# Designing a minibinder against an mRNA interferase

The target is an mRNA interferase: MTRRIRRGDIFSVDFEPVRGSEQGKLRPALVIQNDIGNLHSPTIIVAPIISGDKAKFRVNVAIKFPEGGLTNNSIILLNQIRTVDHLRFGQYWGHIAPATMQKVDEAIKISLGLVSI

The starting design is a helical minibinder of 92 residues: LSPEEEKRLLAAQDELPDVHNAGLPEVAAILAAKGLSQEEVRKKYKKARDEAYEAMDRFMKKLVTATPEEMKEIKKEYEKVVGKIQEKAEKV

Co-folded model of the target and the binder:
């Protein structure tokens, strides 16, 4: 089912390219692309999310269950930003809080060298 | 779907409360307060979330072709269904 993709949404995303007979794996990811691009572009910029309790680096953001519809305490990886085709998007999980998105914004700036560390 | 139908479907998403904003986080808090383990809380939350998003998908499809009068009834039915999912999930 097609859903509106918004900055701050968490979706299942197929990150792995299919090679031969291999199937991709769905993993949670945070949408970080602006909403004009989310509406009009065939590609969406995302950060992957893994299970974990504590962010080890400034380019990682911790997020606690059940925020964003996540099923575990998790870590958003702003050092592993990916651009993916919108057709790779699967199940909607939820939307993160504004305060968490502010931390994500700072991690993005650090990851992309937009601020001094 | 045609471009027009896709646009109407995306607009229909805005007409339904997001299930995350409709009280699902409270289910996790309620279950934890009842003394369920973190593992059981996560399992029950995930089940309720998945059921609620499946319901949201069904009701979004109904909204795509709905008249203004039908939209009002569809929204009421959606809220009732999501409420029942939450009540079921809160039971121990």
């Amino acid at each position: 089912m097609t859903r509106r993709i918004r900055r701050g949404d968490i979706f299942s995303v197929d990150f792995e390219p299919v090679r031969g007979s291999e199937q991709g794996k769905l993993r949670p990811a945070l949408v970080i692309q602006n909403d004009i691009g989310n509406l009009h572009s065939p590609t969406i910029i995302v950060a992957p999310i893994i299970s974990g309790d504590k962010a080890k680096f400034r380019v990682n953001v911790a997020i606690k269950f059940p925020e964003g519809g996540l099923t575990n305490n998790s870590i958003i990886l702003l050092n592993q930003i990916r651009t993916v085709d919108h057709l790779r998007f699967g199940q909607y999980w939820g939307h993160i809080a504004p305060a968490t998105m502010q931390k994500v914004d700072e991690a993005i700036k650090i990851s992309l060298g937009l601020v001094s560390i | 779907l045609s471009p027009e139908e896709e646009k109407r479907l995306l607009a229909a998403q805005d007409e339904l409360p997001d299930v995350h904003n409709a009280g699902l986080p409270e289910v996790a808090a309620i279950l934890a307060a009842k003394g369920l383990s973190q593992e059981e809380v996560r399992k029950k939350y995930k089940k309720a979330r998945d059921e609620a998003y499946e319901a949201m998908d069904r009701f979004m499809k109904k909204l795509v072709t709905a008249t203004p009068e039908e939209m009002k009834e569809i929204k009421k039915e959606y809220e009732k269904v999501v409420g029942k999912i939450q009540e079921k999930a809160e039971k121990v």

The site consists mostly of target loops. Binder helix 1 lies against the basic N-terminal segment around target R3 and R4 and reaches across to target F65 and P66. Helix 2 runs from target F65, past G69 and T71, to Q91, Y92 and W93.

All structures and effects here are expectations from a structure prediction model, and real binding may differ. Each round makes its swaps on the reference, the best design so far, and is compared with it.

## Round 1: Y45F

Taken alone, the Y45F variant is predicted to bind more tightly than the starting design. On helix 2, either ring rests against target F65, P66 and G69, so this largely nonpolar patch may prefer one without a hydroxyl. Elsewhere, binder H20 gains contact with target H95 and binder K61 with target T2, while binder L10 and Q13 lose some N-terminal contacts. This variant becomes the reference.

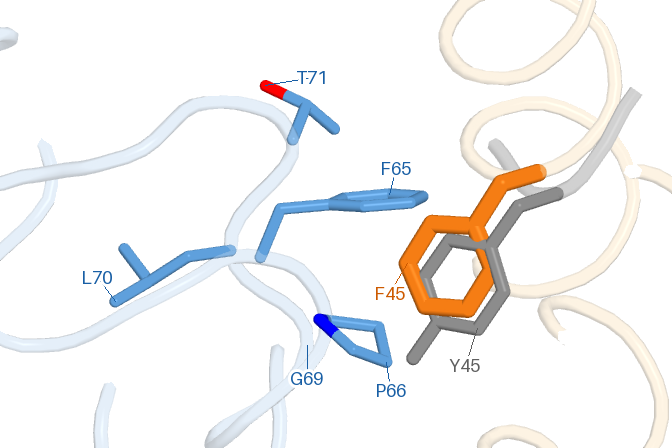
Y45F beside target F65, P66 and G69, with the old side chain gray, the new one orange and target residues blue. In every panel, a dashed line is a polar contact in that particular model; the text goes by what most predictions agree on, which may be fewer bonds.

## Round 2: L9Y/L10W

With L9Y/L10W introduced, predicted affinity falls sharply. On helix 1, L9 only grazes target T2, while L10 lies against target R4. The variant has no reliable placement on the target. Two bulky rings may crowd this end of the helix, though either could be responsible.

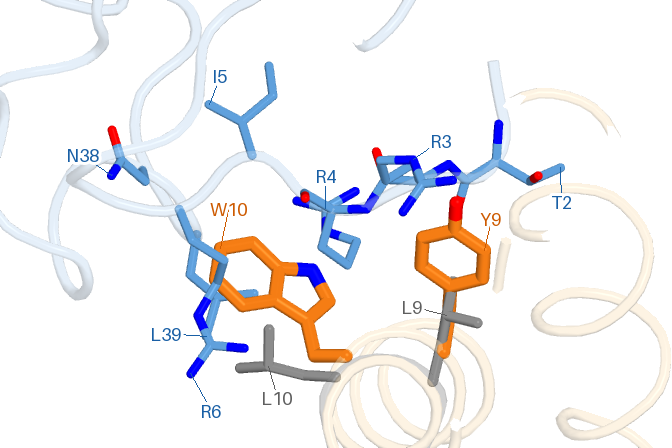
L9Y/L10W laid onto the reference pose, near target T2, R3, R4 and L39.

## Round 3: L10Y/D14F

Here is what L10Y/D14F does: it greatly lowers computed affinity. In the reference, binder L10 touches target R4, and D14, a turn along helix 1, forms a salt bridge with target R6. No dependable complex emerges after the swaps. Losing an acid beside two arginines is a plausible cost, but it cannot be separated from the effect of the tyrosine.

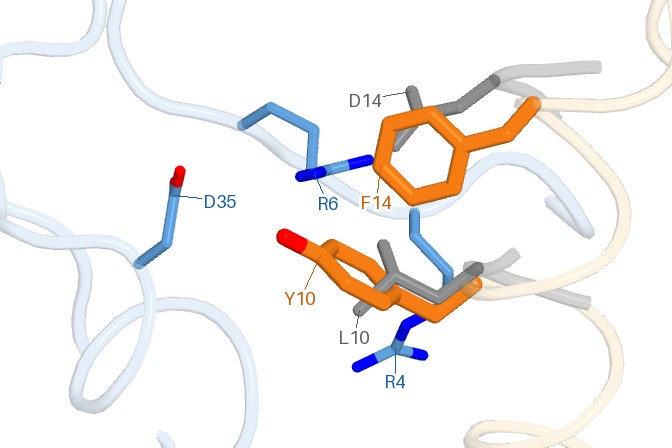
L10Y/D14F overlaid on the reference pose, with target R4, R6 and D35.

## Round 4: K84E

There is reason to expect that K84E makes binding neither stronger nor weaker. The position lies on helix 3, where neither lysine nor glutamate keeps contact with the target, which probably explains why reversing the charge matters so little. Some packing shifts around target T2, R3 and R4, but the swap is not kept.

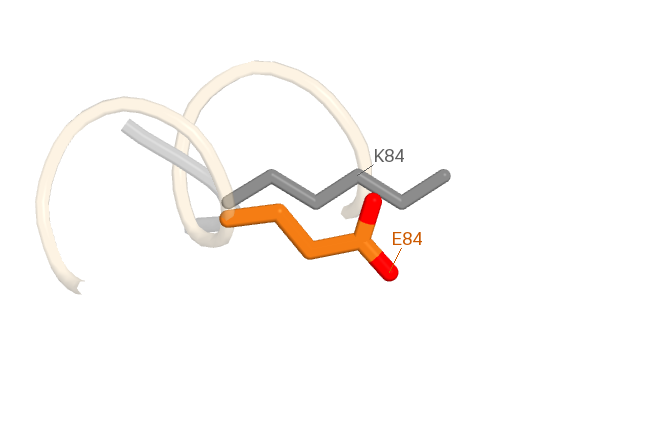
K84E, with no target residue near enough to be drawn.

## Round 5: V41A/R42V

If V41A/R42V were made, binding would be expected to suffer badly. Both original helix 2 residues lean on target F65, and R42 also touches target T71 and hydrogen-bonds to target N72. The variant's pose is uncertain. Shorter side chains would presumably uncover the target's ring, and valine's cannot supply the hydrogen bond.

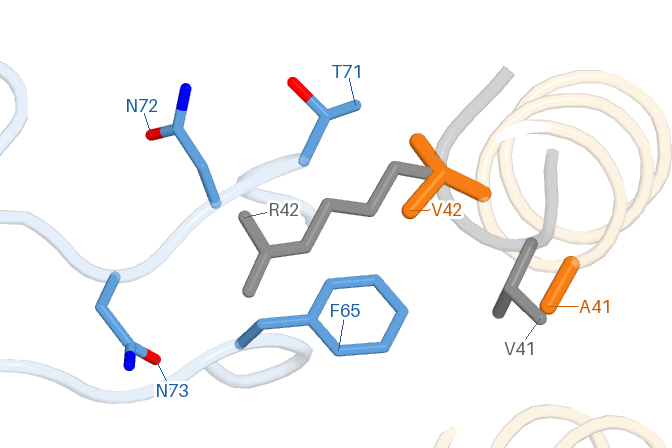
V41A/R42V near target F65, T71, N72 and N73.

## Round 6: H20W/F45I

The H20W/F45I variant is predicted to bind far less tightly than the reference. H20, on helix 1, hydrogen-bonds to target Y92 and touches target H95, while binder F45 covers target F65, P66 and G69. Two separate patches change together and no trustworthy pose results, so the contacts cannot tell us which swap does the harm.

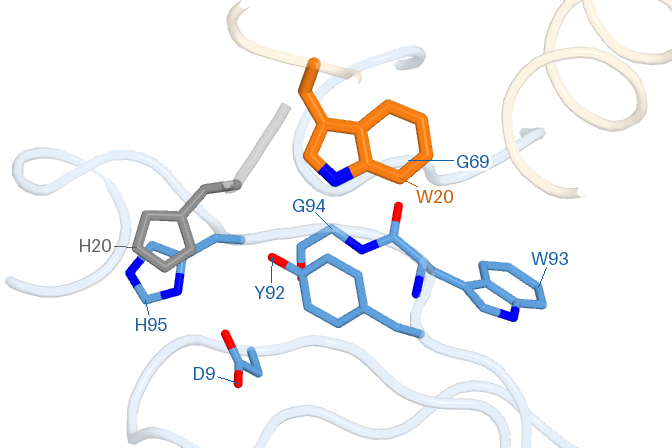
H20W laid onto the reference pose, beside target Y92, W93 and H95.

## Round 7: M56Y/M60Q

With M56Y/M60Q introduced, modelled affinity falls. These helix 2 methionines only brush the target's N-terminal segment, and neither replacement holds a steady contact. Binder Q13 gains packing on target R4, but binder H20 and K61 lose theirs on target H95 and T2, respectively. The cost may therefore be indirect, through a shift in how the binder sits.

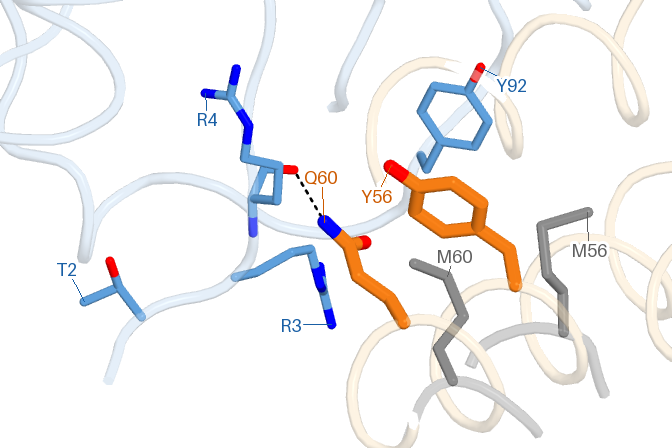
M56Y/M60Q with target T2, R3, R4 and Y92.

## Round 8: V41Y

Here is what V41Y does: it lowers predicted affinity steeply. Valine on helix 2 sits against target F65, whereas the tyrosine variant finds no convincing pose. This single swap suggests that space is limited here, even though the neighbouring target ring might seem to invite an aromatic partner.

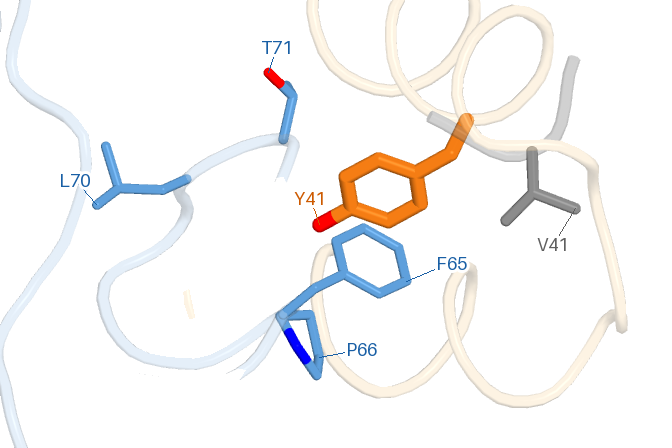
V41Y beside target F65, P66, L70 and T71.

## Round 9: R49I/D57T

There is reason to expect that R49I/D57T makes binding much weaker. On helix 2, R49 hydrogen-bonds to the backbone of target G69 and lies against target W93, while D57 pairs with target R3. The variant cannot be placed reliably. Both swaps remove a charged side chain that has a specific partner, so either loss could explain the result.

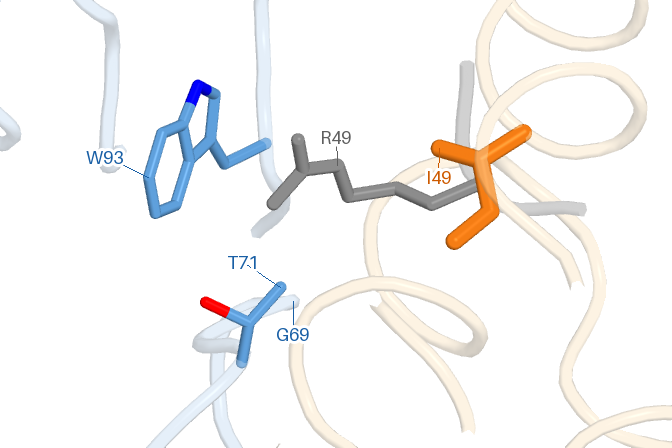
R49I overlaid on the reference pose, with target G69, T71 and W93.

## Round 10: R42N/D50R

If R42N/D50R were made, binding would be expected to weaken severely. On helix 2, R42 hydrogen-bonds to target N72 and D50 to target Q91; the new contacts are unresolved. Asparagine may be too short to replace arginine, and a long, positive side chain at position 50 may fit poorly.

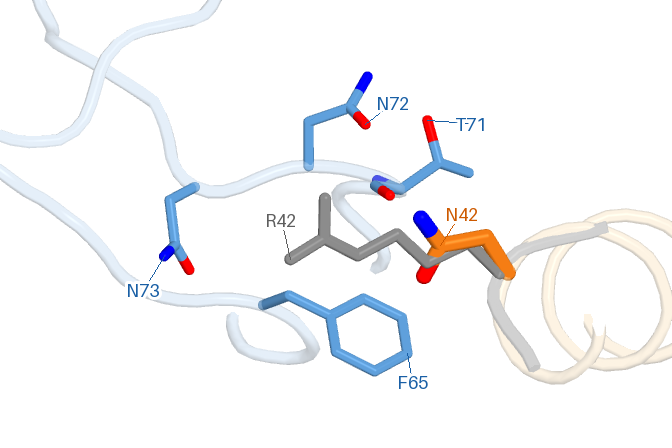
R42N laid onto the reference pose, near target F65, T71 and N72.

## Round 11: R49Q/E54K

The R49Q/E54K variant is predicted to bind much less tightly than the reference, and it has no clear pose. Binder E54, also on helix 2, has no lasting target contact to lose. Suspicion thus falls on glutamine failing to span target G69 and W93 as arginine does, although the charge reversal could contribute.

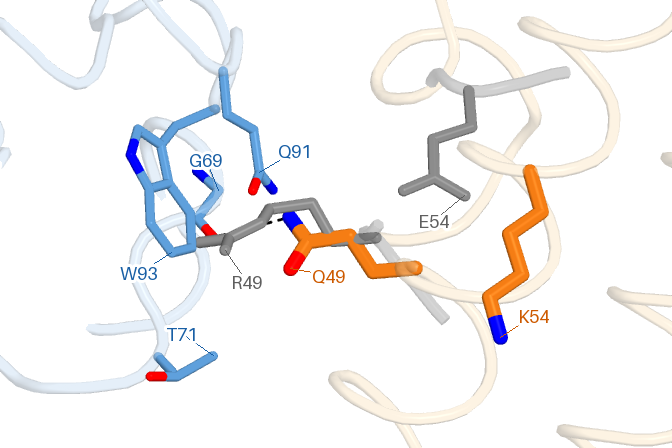
R49Q/E54K with target G69, T71, Q91 and W93.

## Round 12: R49I

With R49I introduced by itself, computed affinity drops sharply and the pose is again uncertain. This isolates one swap from round 9 and shows that it is damaging even with binder D57 intact. Isoleucine is short and branched, and its side chain cannot donate a hydrogen bond to target G69. Hydrophobicity alone apparently does not suffice beside target W93.

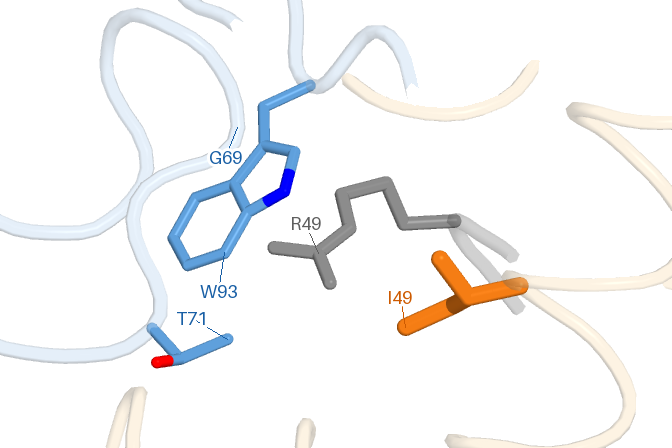
R49I laid onto the reference pose, beside target G69, T71 and W93.

## Round 13: L10E/D57Q

Here is what L10E/D57Q does: it greatly reduces predicted affinity, leaving no credible pose. Binder L10 originally rests on target R4, and binder D57 forms a salt bridge with target R3. Glutamate beside arginine looks attractive, but position 10 may need nonpolar packing instead. Neutralizing position 57 is an equally possible cause.

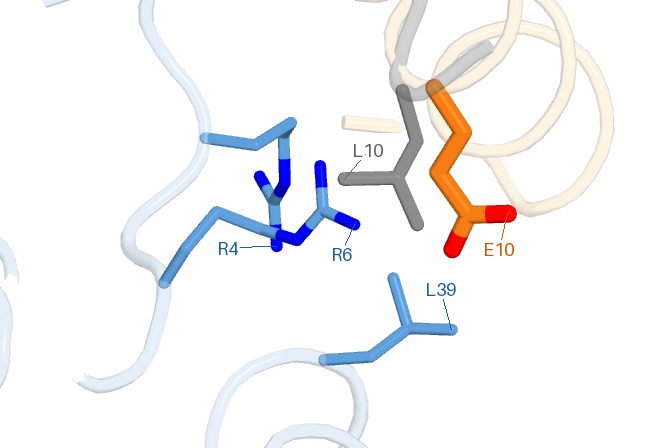
L10E overlaid on the reference pose, near target R4, R6 and L39.

## Round 14: R49H/M56Y

There is reason to expect that R49H/M56Y makes binding far weaker. The complex is too uncertain to read new contacts, but histidine probably lacks arginine's reach to the backbone of target G69. Binder M56 only skims target R3, though tyrosine there also features in round 7 and may add to the loss.

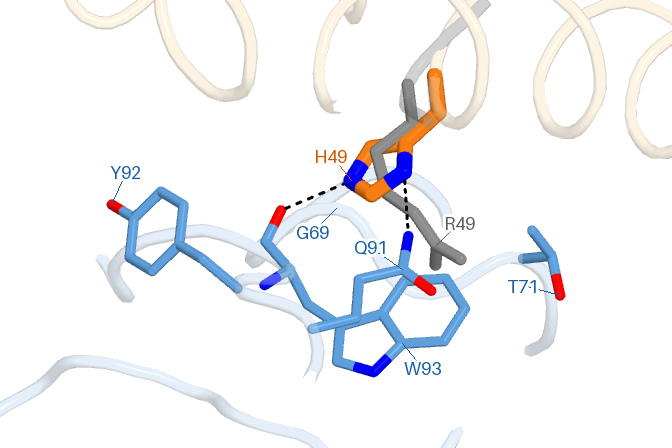
R49H with target G69, T71, Q91, Y92 and W93.

## Round 15: A28I/Y53F

If A28I/Y53F were made, predicted binding would be badly compromised. A28 on helix 1 fits against target F65 and P66, and Y53 on helix 2 against target Y92 and W93. The variant has no dependable pose. Isoleucine may overfill the alanine's space, or the tyrosine hydroxyl may matter; this pair cannot distinguish the two.

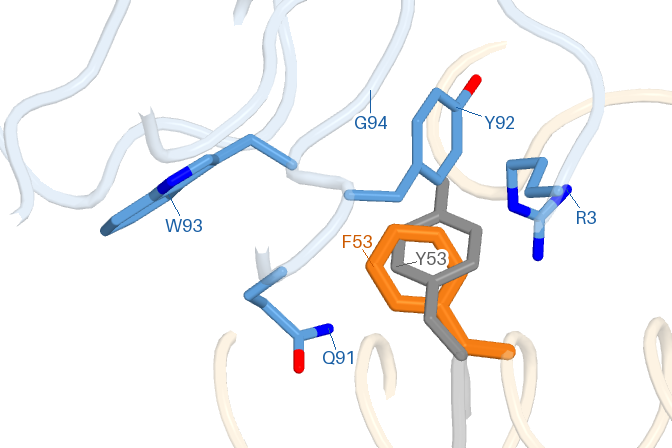
Y53F beside target Q91, Y92 and W93.

## Round 16: H20K/M56L

The H20K/M56L variant is predicted to bind more tightly than the reference. Binder K20 keeps the packing on target H95 and engages target Y92, now through a backbone hydrogen bond. Binder L56, like methionine, just grazes target R3, and binder E6 gains a salt bridge with target R4. The local contacts change too little to credit either swap. Both enter the reference.

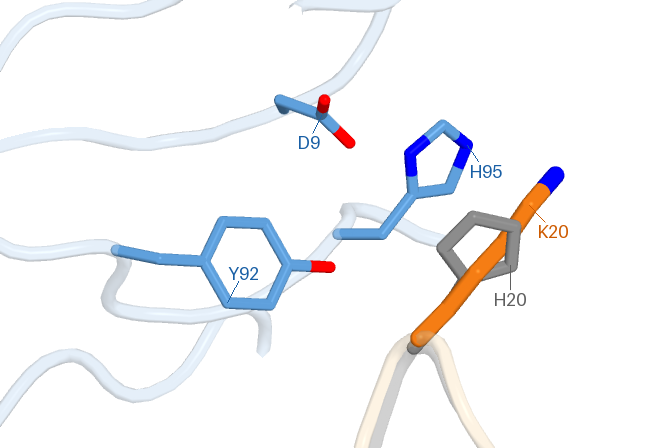
H20K near target D9, Y92 and H95.

## Round 17: R49Y/L56F

With R49Y/L56F introduced, modelled affinity falls steeply, and no reliable pose remains. Tyrosine could in principle pack against target W93, but it probably cannot reproduce arginine's hydrogen bond to target G69. Extra bulk at binder position 56, near target R3, may also play a part.

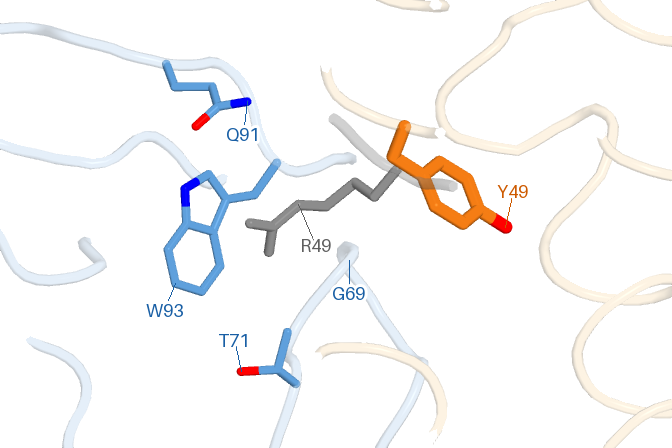
R49Y laid onto the reference pose, with target G69, T71, Q91 and W93.

## Round 18: L10F/K20Y

Here is what L10F/K20Y does: it greatly raises predicted affinity. Binder F10 retains contact with target R4 and also reaches target L39. Binder Y20 leaves target H95 to lie against target Y92 and W93, hydrogen-bonding to the backbone of the latter.

Along helix 1, D14 and D18 gain salt bridges with target R4 and R6, respectively, and P17 meets target Y92. Binder E6 loses its bridge to target R4, and binder R42 its contact with target T71. The two rings may seat helix 1 better, though their separate shares are unknown. Both swaps are kept.

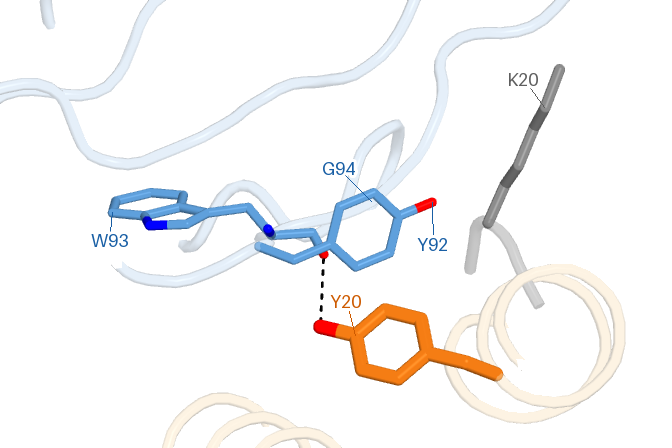
K20Y beside target Y92, W93 and G94, with the old binder laid onto the new pose.

## What this target wants

The best design carries L10F/H20Y/Y45F/M56L and is predicted to bind far more tightly than the start: LSPEEEKRLFAAQDELPDVYNAGLPEVAAILAAKGLSQEEVRKKFKKARDEAYEALDRFMKKLVTATPEEMKEIKKEYEKVVGKIQEKAEKV

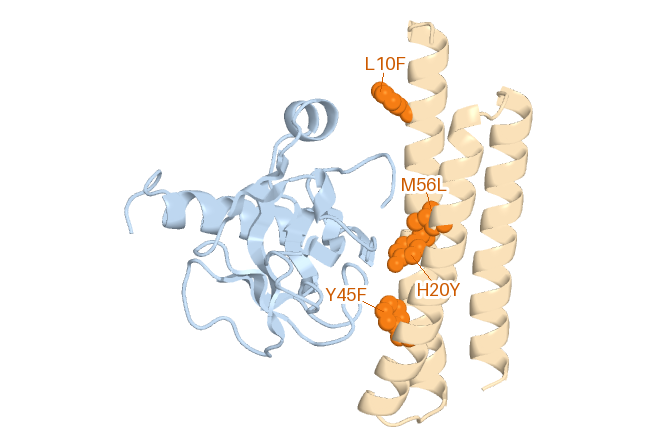
The whole final complex, with the target pale blue, the binder pale orange and side chains that differ from the start as orange spheres.

Around target F65 and P66, the predictions favor closely fitted nonpolar packing, with phenylalanine at binder position 45, a compact valine at 41, and A28 and R42 alongside. At position 49 they favor arginine, which both bonds to the backbone of target G69 and covers target W93. Single swaps support the choices at 41, 45 and 49.

On helix 1, they favor F10 and Y20 together, one against target R4 and L39 and the other against target Y92 and W93. The acids D14 and D18 face the target's arginines, and binder N21 hydrogen-bonds to target Y92 and H95. Binder D50, Y53 and L56 complete the surface over target Q91 and Y92.

The predictions argue against replacing binder R49 or putting a large ring at 41. Paired swaps also suggest caution in shortening binder R42 or removing interface acids. Side-chain class alone is a poor guide: tryptophan and tyrosine at position 10 appear only in losing pairs, while phenylalanine is part of the largest predicted gain.